Scientist: The surface our nanobody covers is a stretch of loop and the strands beside it, on a Peptidase S24/S26A/S26B/S26C domain-containing protein from Micromonosporaceae.

The target sequence is MTIPADQDPDDELALPEALVGHGTLFALTVRGDSMIGAAIRDGDIVVVRRQQTADSGDIVAALVDGETTVAGYRVRDGRAELVPRNPAYDAIPGEGAEILGKVVSVVRRI

The starting nanobody is QVQLVESGGGLVRPGGSLRLSCAASGSTSGIGVMGWYRQAPGKQRELVARISYRGSTEYADSVKGRFTISRDNAKNAVYLQMNSLKPEDTAVYYCNAEVYGLYVEDYWGQGTQVTVSS

In silico complex, binder last:
Amino acid sequence: MTIPADQDPDDELALPEALVGHGTLFALTVRGDSMIGAAIRDGDIVVVRRQQTADSGDIVAALVDGETTVAGYRVRDGRAELVPRNPAYDAIPGEGAEILGKVVSVVRRI
Amino acid sequence: QVQLVESGGGLVRPGGSLRLSCAASGSTSGIGVMGWYRQAPGKQRELVARISYRGSTEYADSVKGRFTISRDNAKNAVYLQMNSLKPEDTAVYYCNAEVYGLYVEDYWGQGTQVTVSS
């Protein structure tokens, strides 16, 4: 199946459904090191299933202050948080963040 | 695996102070948030205070202004300075650490008893 890149709408990835699953998918290129604890590194491509909600424990793509961010999603004490998988980064309050979807695969060109 | 060992509990009169310490050992490189929780007999475990790796803190309303959480990242240790202690602070205090990997995993110490009594 062919998956559009969100940062460049003319780019597409051809990936097997067994790797990425079903649904409406898009891809993002990761910038920075906020997710290194989950083995998601600068330059990796994450495949995201479009959805407006997430479960606690999911890794999501979310819009925060106009910028797309990849982070863990957690509900703690009844409040949603975006939790980077790097202790050097603080959790981001989920209030005001828009979930774009759930990360379903990570692709890395070596 | 992370092991957490608490210390500093004891018996103190109302208005007194105690300082709790917790040291982490084992596979400590992924430790993010550390914190203190407490559980009195017959009650659920509740948050007392937590502190991020970068030093950002959160306190339960019942302890604000009386308790101070701090940490030493080089030692993988977290501390709770408890001032103006009240009988309702009596509980077992547990150290918690969150370890960041694919998931956030919680680790807990064995607990240390704090008793505030005349």
């Amino acid at each position: 199946m062919t998956i559009p890149a969100d940062q460049d709408p003319d780019d597409e990835l051809a990936l097997p459904e067994a790797l990425v699953g079903h649904g409406t998918l898009f891809a993002l290129t990761v910038r920075g090191d906020s997710m290194i604890g989950a083995a998601i590194r600068d330059g990796d491509i994450v495949v995201v299933r479009r959805q407006q909600t997430a479960d606690s424990g999911d890794i999501v793509a979310a819009l925060v202050d106009g910028e797309t961010t990849v982070a863990g999603y957690r509900v703690r004490d009844g409040r949603a948080e975006l939790v980077p998988r790097n202790p050097a980064y603080d959790a981001i309050p989920g209030e005001g963040a828009e979930i774009l979807g759930k990360v379903v695969s990570v692709v890395r060109r070596i | 695996q992370v092991q957490l060992v608490e210390s500093g509990g004891g018996l103190v009169r109302p208005g007194g102070s105690l300082r709790l310490s917790c040291a982490a050992s084992g596979s400590t490189s992924g430790i993010g948030v550390m914190g203190w929780y407490r559980q009195a007999p017959g009650k659920q475990r509740e948050l007392v205070a937590r502190i991020s790796y970068r030093g950002s803190t959160e306190y339960a309303d019942s302890v604000k202004g009386r308790f101070t959480i701090s940490r030493d990242n080089a030692k993988n240790a977290v501390y709770l300075q408890m001032n103006s202690l009240k009988p309702e602070d009596t509980a077992v205090y547990y150290c918690n650490a969150e370890v960041y990997g694919l998931y956030v995993e919680d680790y807990w110490g064995q607990g240390t008893q704090v008793t505030v009594s005349s």

Numbering runs sequentially along each chain, with no antibody scheme. How do the two meet?

Colleague: The binder's CDR2 and CDR3 lie against the target's loop from Arg85 to Asp90, while its charged side chains face the target's Arg74, Arg76 and Asp77. Every structure, gain, loss and tie we discuss is a computational estimate, not a measurement.

Scientist: The first trial combines Y53R, S56T and L102P. Does binding survive intact?

Colleague: Yes, and it is predicted to improve. In CDR2, Arg53 rests on the target's Pro87 as tyrosine did, and Thr56 hydrogen-bonds to the target's Asp90, which serine only grazed. In CDR3, Pro102 keeps a backbone hydrogen bond to the target's Arg85, though Gly101 loses its own. The binder's Glu58 takes over from Glu98 in pairing with the target's Arg76, and the binder's Arg50 loses its salt bridge to Asp77. No single change can take the credit, and all three carry forward as the running best.

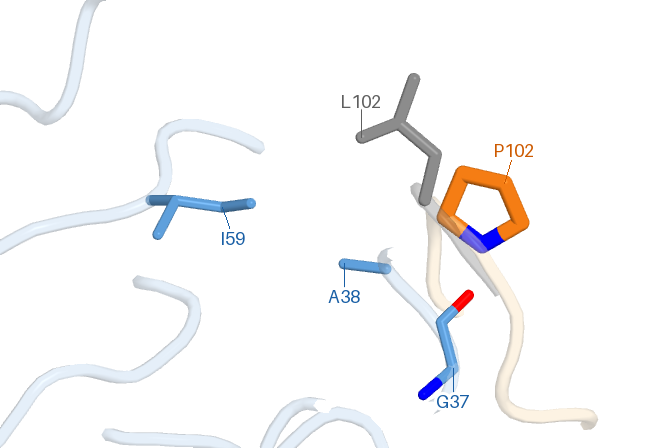
L102P is shown near the target's Gly37, Ala38 and Ile59, with the old side chain gray, the new one orange and target residues blue. These views use one predicted model apiece and draw its polar contacts as dashes; the description keeps to bonds found in a majority of the models.

Scientist: How would Y100E change the binder's engagement with the target?

Colleague: It sharply weakens predicted engagement, leaving no reliable pose. Tyr100 in CDR3 lies against the target's Val83, Arg85, Asn86 and Pro87. Glutamate probably cannot replace that broad aromatic surface, and its charge is costly to bury.

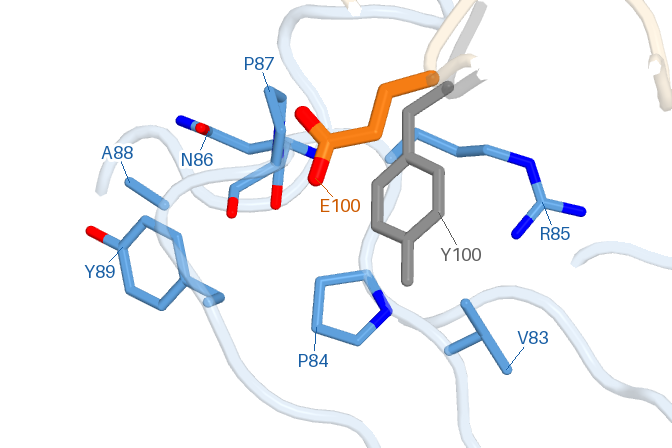
Y100E is laid onto the earlier design's pose, beside target residues Val83 through Tyr89.

Scientist: Would a variant with G32M, T56H and G101Q be preferred over the running best?

Colleague: No, the running best is predicted to bind far better, and the variant's placement is uncertain. The binder's Gly32 skims the target's Pro87, and its Gly101 skims Gly37, Ala38 and Arg85, so larger residues may not fit. Histidine also replaces the threonine that bonds to the target's Asp90. Any of these could be responsible.

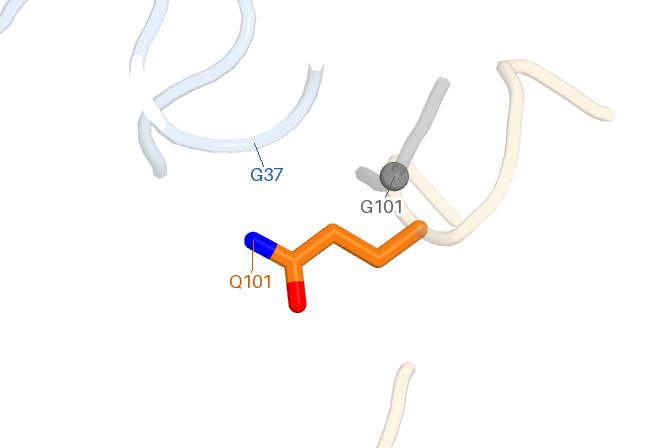
G101Q is shown with the target's Gly37.

Scientist: If the E98D variant were made, would it lose grip on the target?

Colleague: Yes, its modelled grip would loosen greatly. Glu98 in CDR3 forms a salt bridge with the target's Arg74, and the shorter aspartate pairs with both Arg74 and Arg76. The binder's Arg50 and Glu58 give up contacts with Arg76 and pair with the target's Glu81 and Arg79, respectively. The contacts don't explain the drop, but extra salt bridges are evidently no guarantee of a gain.

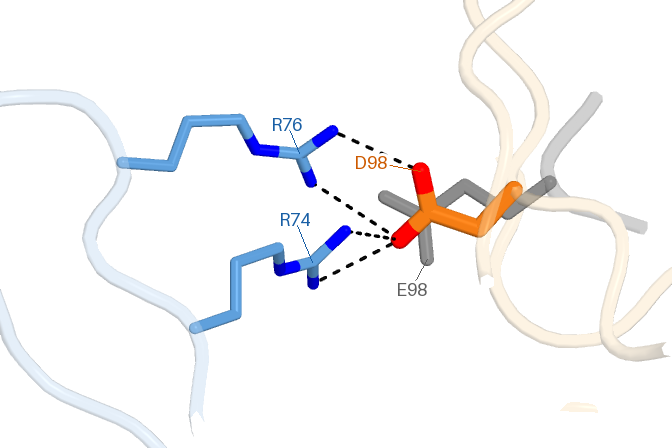
E98D is shown with the target's Arg74 and Arg76.

Scientist: Does binding survive S52V intact?

Colleague: No, it is predicted to weaken severely, with no dependable pose. Ser52 in CDR2 hydrogen-bonds to the target's Asp90. Valine lacks the hydroxyl and would likely put a branched, greasy group against that carboxylate.

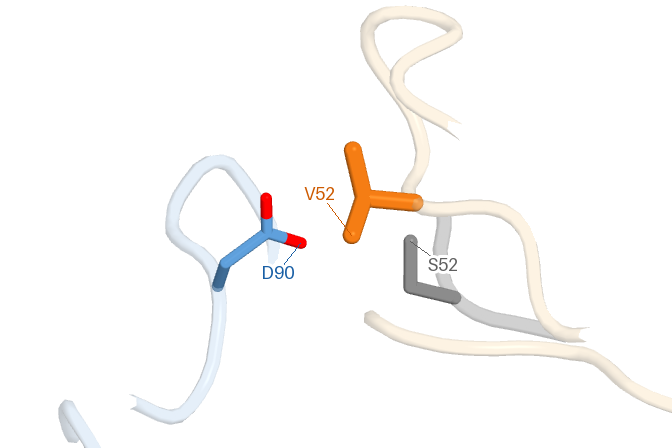
S52V is shown with the target's Asp90.

Scientist: How would S52K, at the same spot, change engagement?

Colleague: Predicted engagement falls steeply, and again the binder cannot be placed with confidence. Lysine could in principle pair with the target's Asp90, but it is much longer than serine. Taken with valine, this suggests the site needs a hydrogen-bond donor that is also small.

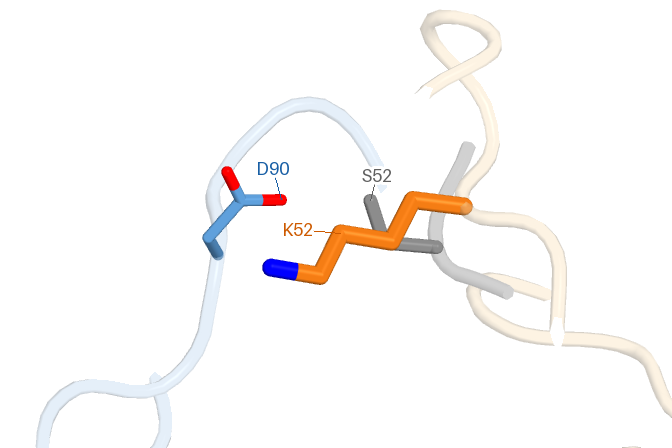
S52K is shown with the target's Asp90.

Scientist: Would R53L, P102E and V104D together be preferred over the running best?

Colleague: No, the running best binds much better in the predictions, and the variant has no trustworthy pose. The binder's Arg53 lay on the target's Pro87, while Pro102 and Val104 both met its Arg85. Two acids near an arginine sound attractive, but they may cost loop shape and nonpolar contact. Their effects can't be separated from the leucine's.

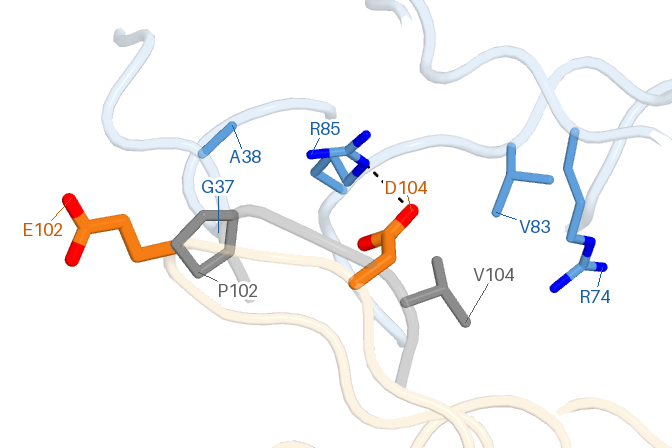
P102E and V104D are shown with the target's Gly37, Ala38, Arg74, Val83 and Arg85.

Scientist: If the R50D variant were made, would it lose grip?

Colleague: Yes, its grip is expected to loosen drastically, and no clear pose emerges. Arg50 in CDR2 sits near the target's Arg74 and Arg76, so reversing its charge looks sensible. But it also packs against Arg76, and arginines can stack despite their like charges. Aspartate may be too short to supply that contact.

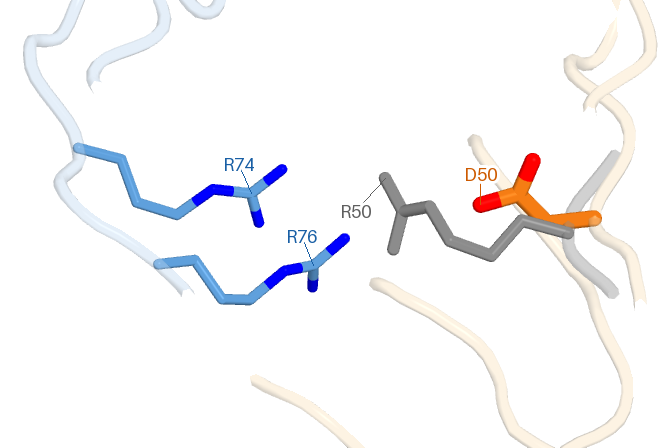
R50D is shown with the target's Arg74 and Arg76.

Scientist: Does binding survive R53S intact?

Colleague: No, it weakens in the prediction. The binder's Arg53 leans on the target's Pro87, whereas serine hydrogen-bonds to that proline's backbone. Next door, the binder's Arg54 loses its packing on the target's Asp90. The new bond apparently doesn't repay the lost surface.

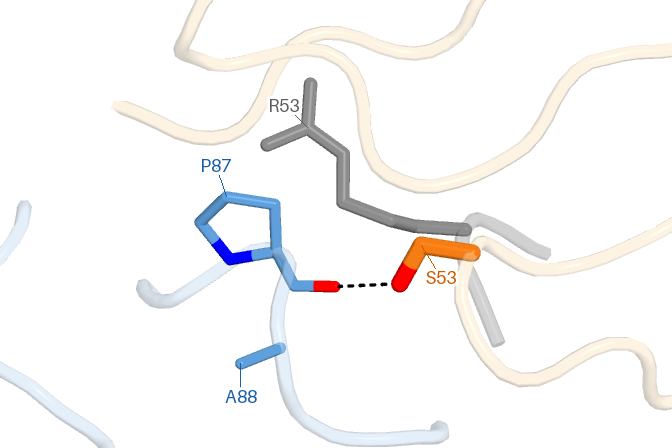
R53S is shown with the target's Pro87 and Ala88.

Scientist: How would E58F change engagement?

Colleague: It greatly weakens modelled engagement. Glu58 in CDR2 has a salt bridge to the target's Arg76, and phenylalanine merely brushes Arg79. The binder's Tyr37, Asn96 and Glu98 pick up Arg76, but its Arg50 and Arg54 lose packing on Arg76 and Asp90. An acid here may help hold CDR2 in position.

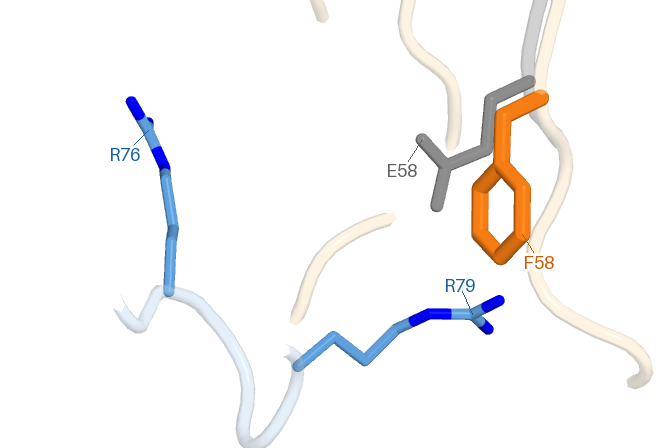
E58F is shown with the target's Arg76 and Arg79.

Scientist: Would the V104T variant be preferred over the running best?

Colleague: No, the running best is predicted to bind far better, and the variant's pose is in doubt. Val104 in CDR3 packs against the target's Arg85. Threonine has nearly the same shape, with a hydroxyl replacing a methyl, so nonpolar character seems to matter here.

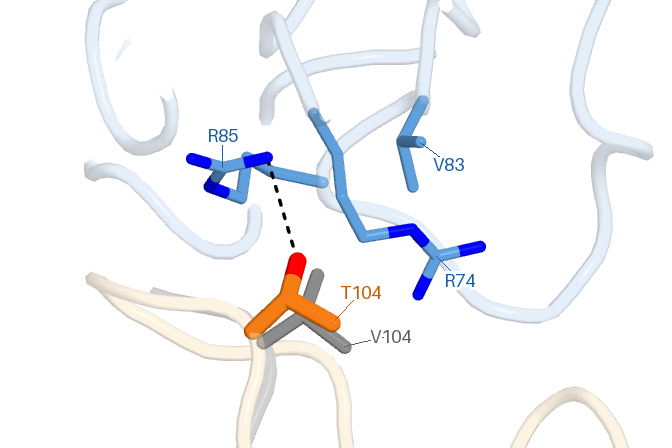
V104T is shown with the target's Arg74, Val83 and Arg85.

Scientist: If the G32P variant were made, would it lose grip?

Colleague: Yes, its computed grip would loosen a great deal, with no convincing pose. Gly32 in CDR1 has only a glancing contact with the target's Pro87. Proline adds bulk and restricts the backbone, and either could disturb the loop.

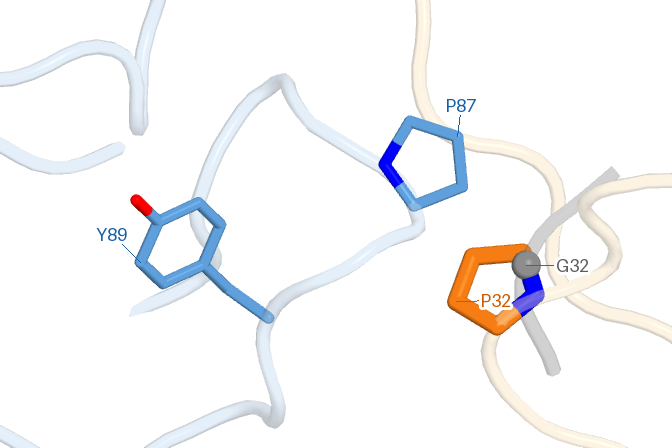
G32P is shown with the target's Pro87 and Tyr89.

Scientist: Does binding survive Y103G intact?

Colleague: Yes, predicted binding is about the same. Tyr103 in CDR3 hardly reaches the target's Arg85, and the same goes for glycine, so the ring seems to contribute little. With no gain, the running best keeps its tyrosine.

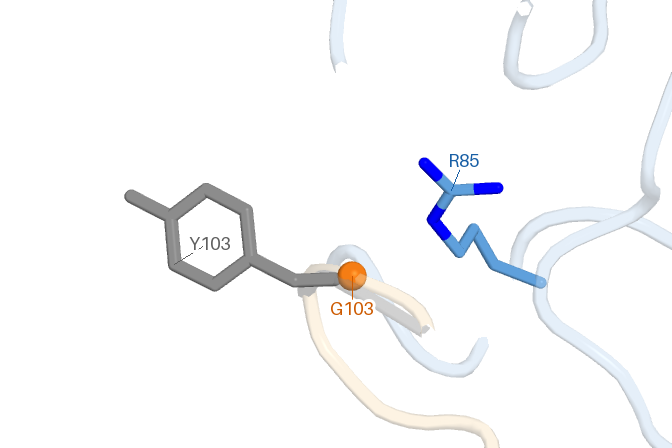
Y103G is shown with the target's Arg85.

Scientist: How would R50S, R53Y and R54Y together change engagement?

Colleague: They weaken predicted engagement severely and leave the pose unresolved. These three CDR2 arginines lay against the target's Arg76, Pro87 and Asp90, respectively. Tyrosine at 53 already sat on Pro87 in the starting design, which points suspicion toward the other two changes without proving it.

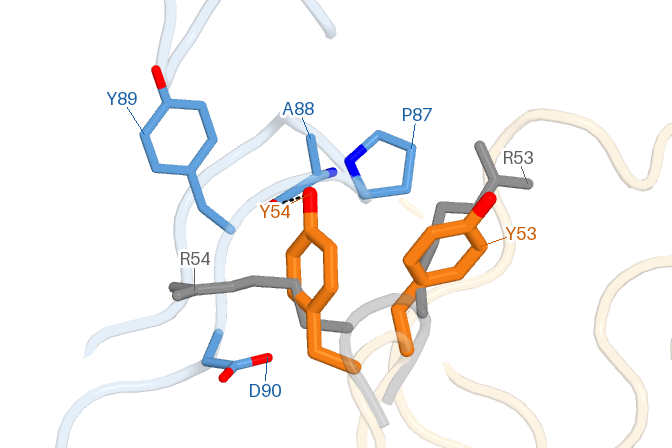
R54Y and R53Y are shown with the target's Pro87, Ala88, Tyr89 and Asp90.

Scientist: Would the G32L variant be preferred over the running best?

Colleague: No, the running best is expected to bind much better, and the variant has no secure placement. Leucine might have enlarged glycine's faint contact with the target's Pro87. Since proline also fares badly, the binder probably needs glycine's small size or backbone freedom here.

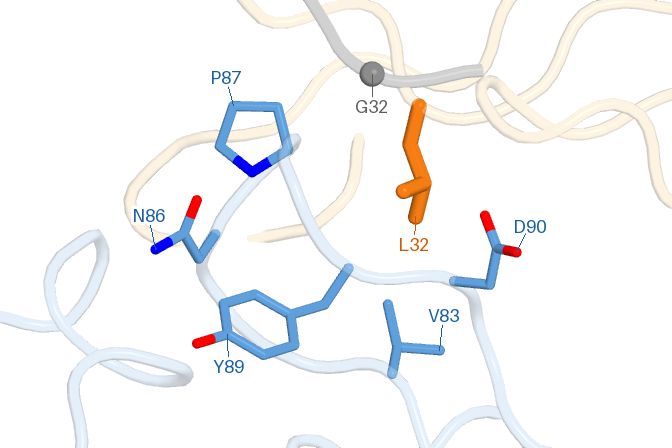
G32L is shown with the target's Val83, Asn86, Pro87, Tyr89 and Asp90.

Scientist: If the Y100W variant were made, would it lose grip?

Colleague: No, its modelled grip would tighten. Tryptophan keeps tyrosine's contacts with the target's Val83, Arg85 and Pro87, and trades Asn86 for Pro84. The binder's Gly101 regains its backbone bond to Arg85, its Val104 shifts from Arg85 to Val83, and its Arg54 reaches the target's Tyr89. The larger ring plausibly fills this stretch better. Trp100 joins the running best.

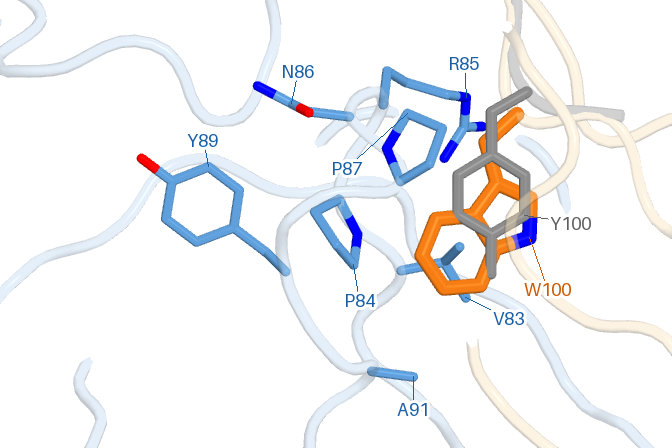
Y100W is shown with the target's Val83 through Pro87, Tyr89 and Ala91.

Scientist: Does binding survive S29R, G32Y and V104A intact?

Colleague: No, predicted binding drops heavily, and no pose is credible. The binder's Ser29 and Gly32 only skirt the target's Pro87, while its Val104 packs on Val83. Tyrosine may crowd position 32 and alanine may leave a gap at 104. Both ideas fit earlier trials, but neither is isolated here.

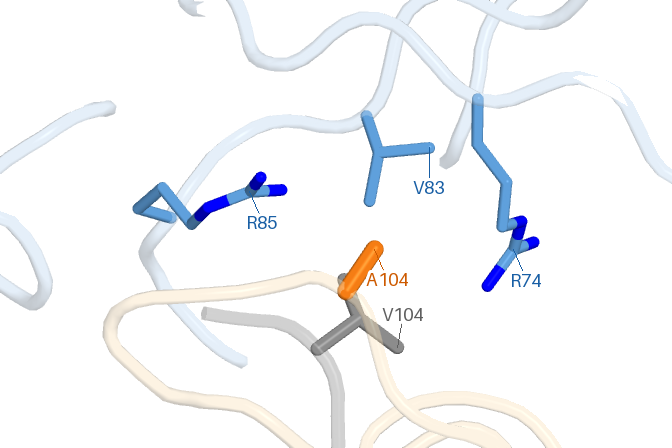
V104A is shown with the target's Arg74, Val83 and Arg85.

Scientist: How would G30L change engagement?

Colleague: It strengthens predicted engagement. Gly30 in CDR1 scarcely meets the target's Pro87, whereas leucine packs on both Pro87 and Gly37. The binder's Trp100 also picks up the target's Asn86. There seems to be room here for a nonpolar side chain to extend the interface, and Leu30 carries forward.

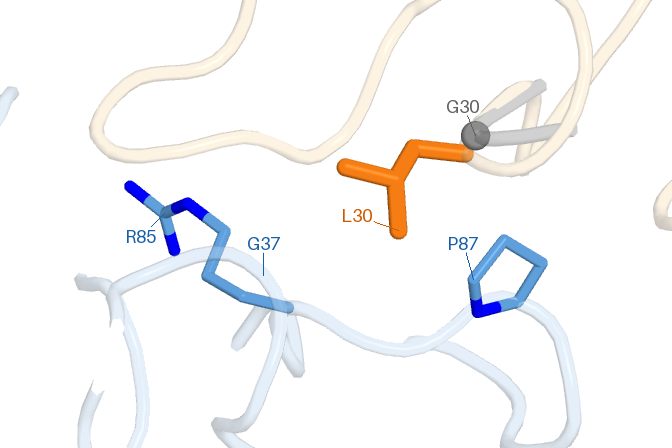
G30L is shown with the target's Gly37, Arg85 and Pro87.

Scientist: Which design is best overall?

Colleague: The one carrying G30L, Y53R, S56T, Y100W and L102P. It is predicted to bind far better than the start, with a confidently modelled interface.

Its sequence is QVQLVESGGGLVRPGGSLRLSCAASGSTSLIGVMGWYRQAPGKQRELVARISRRGTTEYADSVKGRFTISRDNAKNAVYLQMNSLKPEDTAVYYCNAEVWGPYVEDYWGQGTQVTVSS

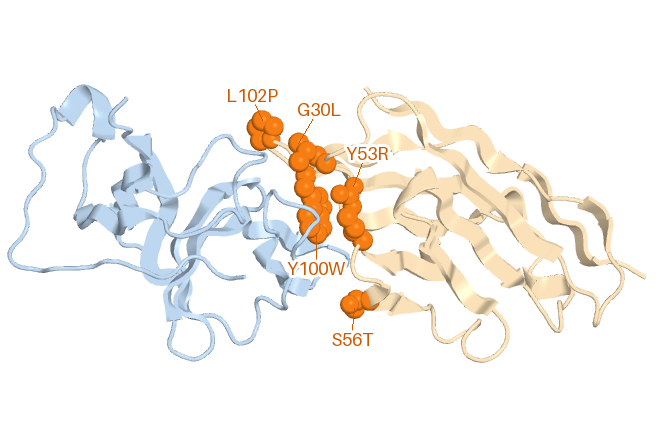
The whole final complex is shown with the target pale blue, the binder pale orange and the side chains that differ from the start as orange spheres.

Scientist: So what does this target want from a binder?

Colleague: The predictions favor broad packing over the target's Val83 to Pro87 stretch. On the binder, that means a large aromatic at 100, preferably tryptophan, with valine at 104, leucine at 30 and a substantial side chain such as arginine at 53. The target's Asp90 suits small hydroxyl residues, Ser52 and probably Thr56, with the binder's Arg54 alongside. The target's Arg74, Arg76 and Arg79 suit glutamates at binder positions 58 and 98, with Arg50 kept against Arg76.

The predictions argue against replacing the binder's Gly32, enlarging Ser52, shortening Glu98 or making position 104 polar. They also discourage trading packing for a charge that merely looks complementary, as with acids at 50 or 100.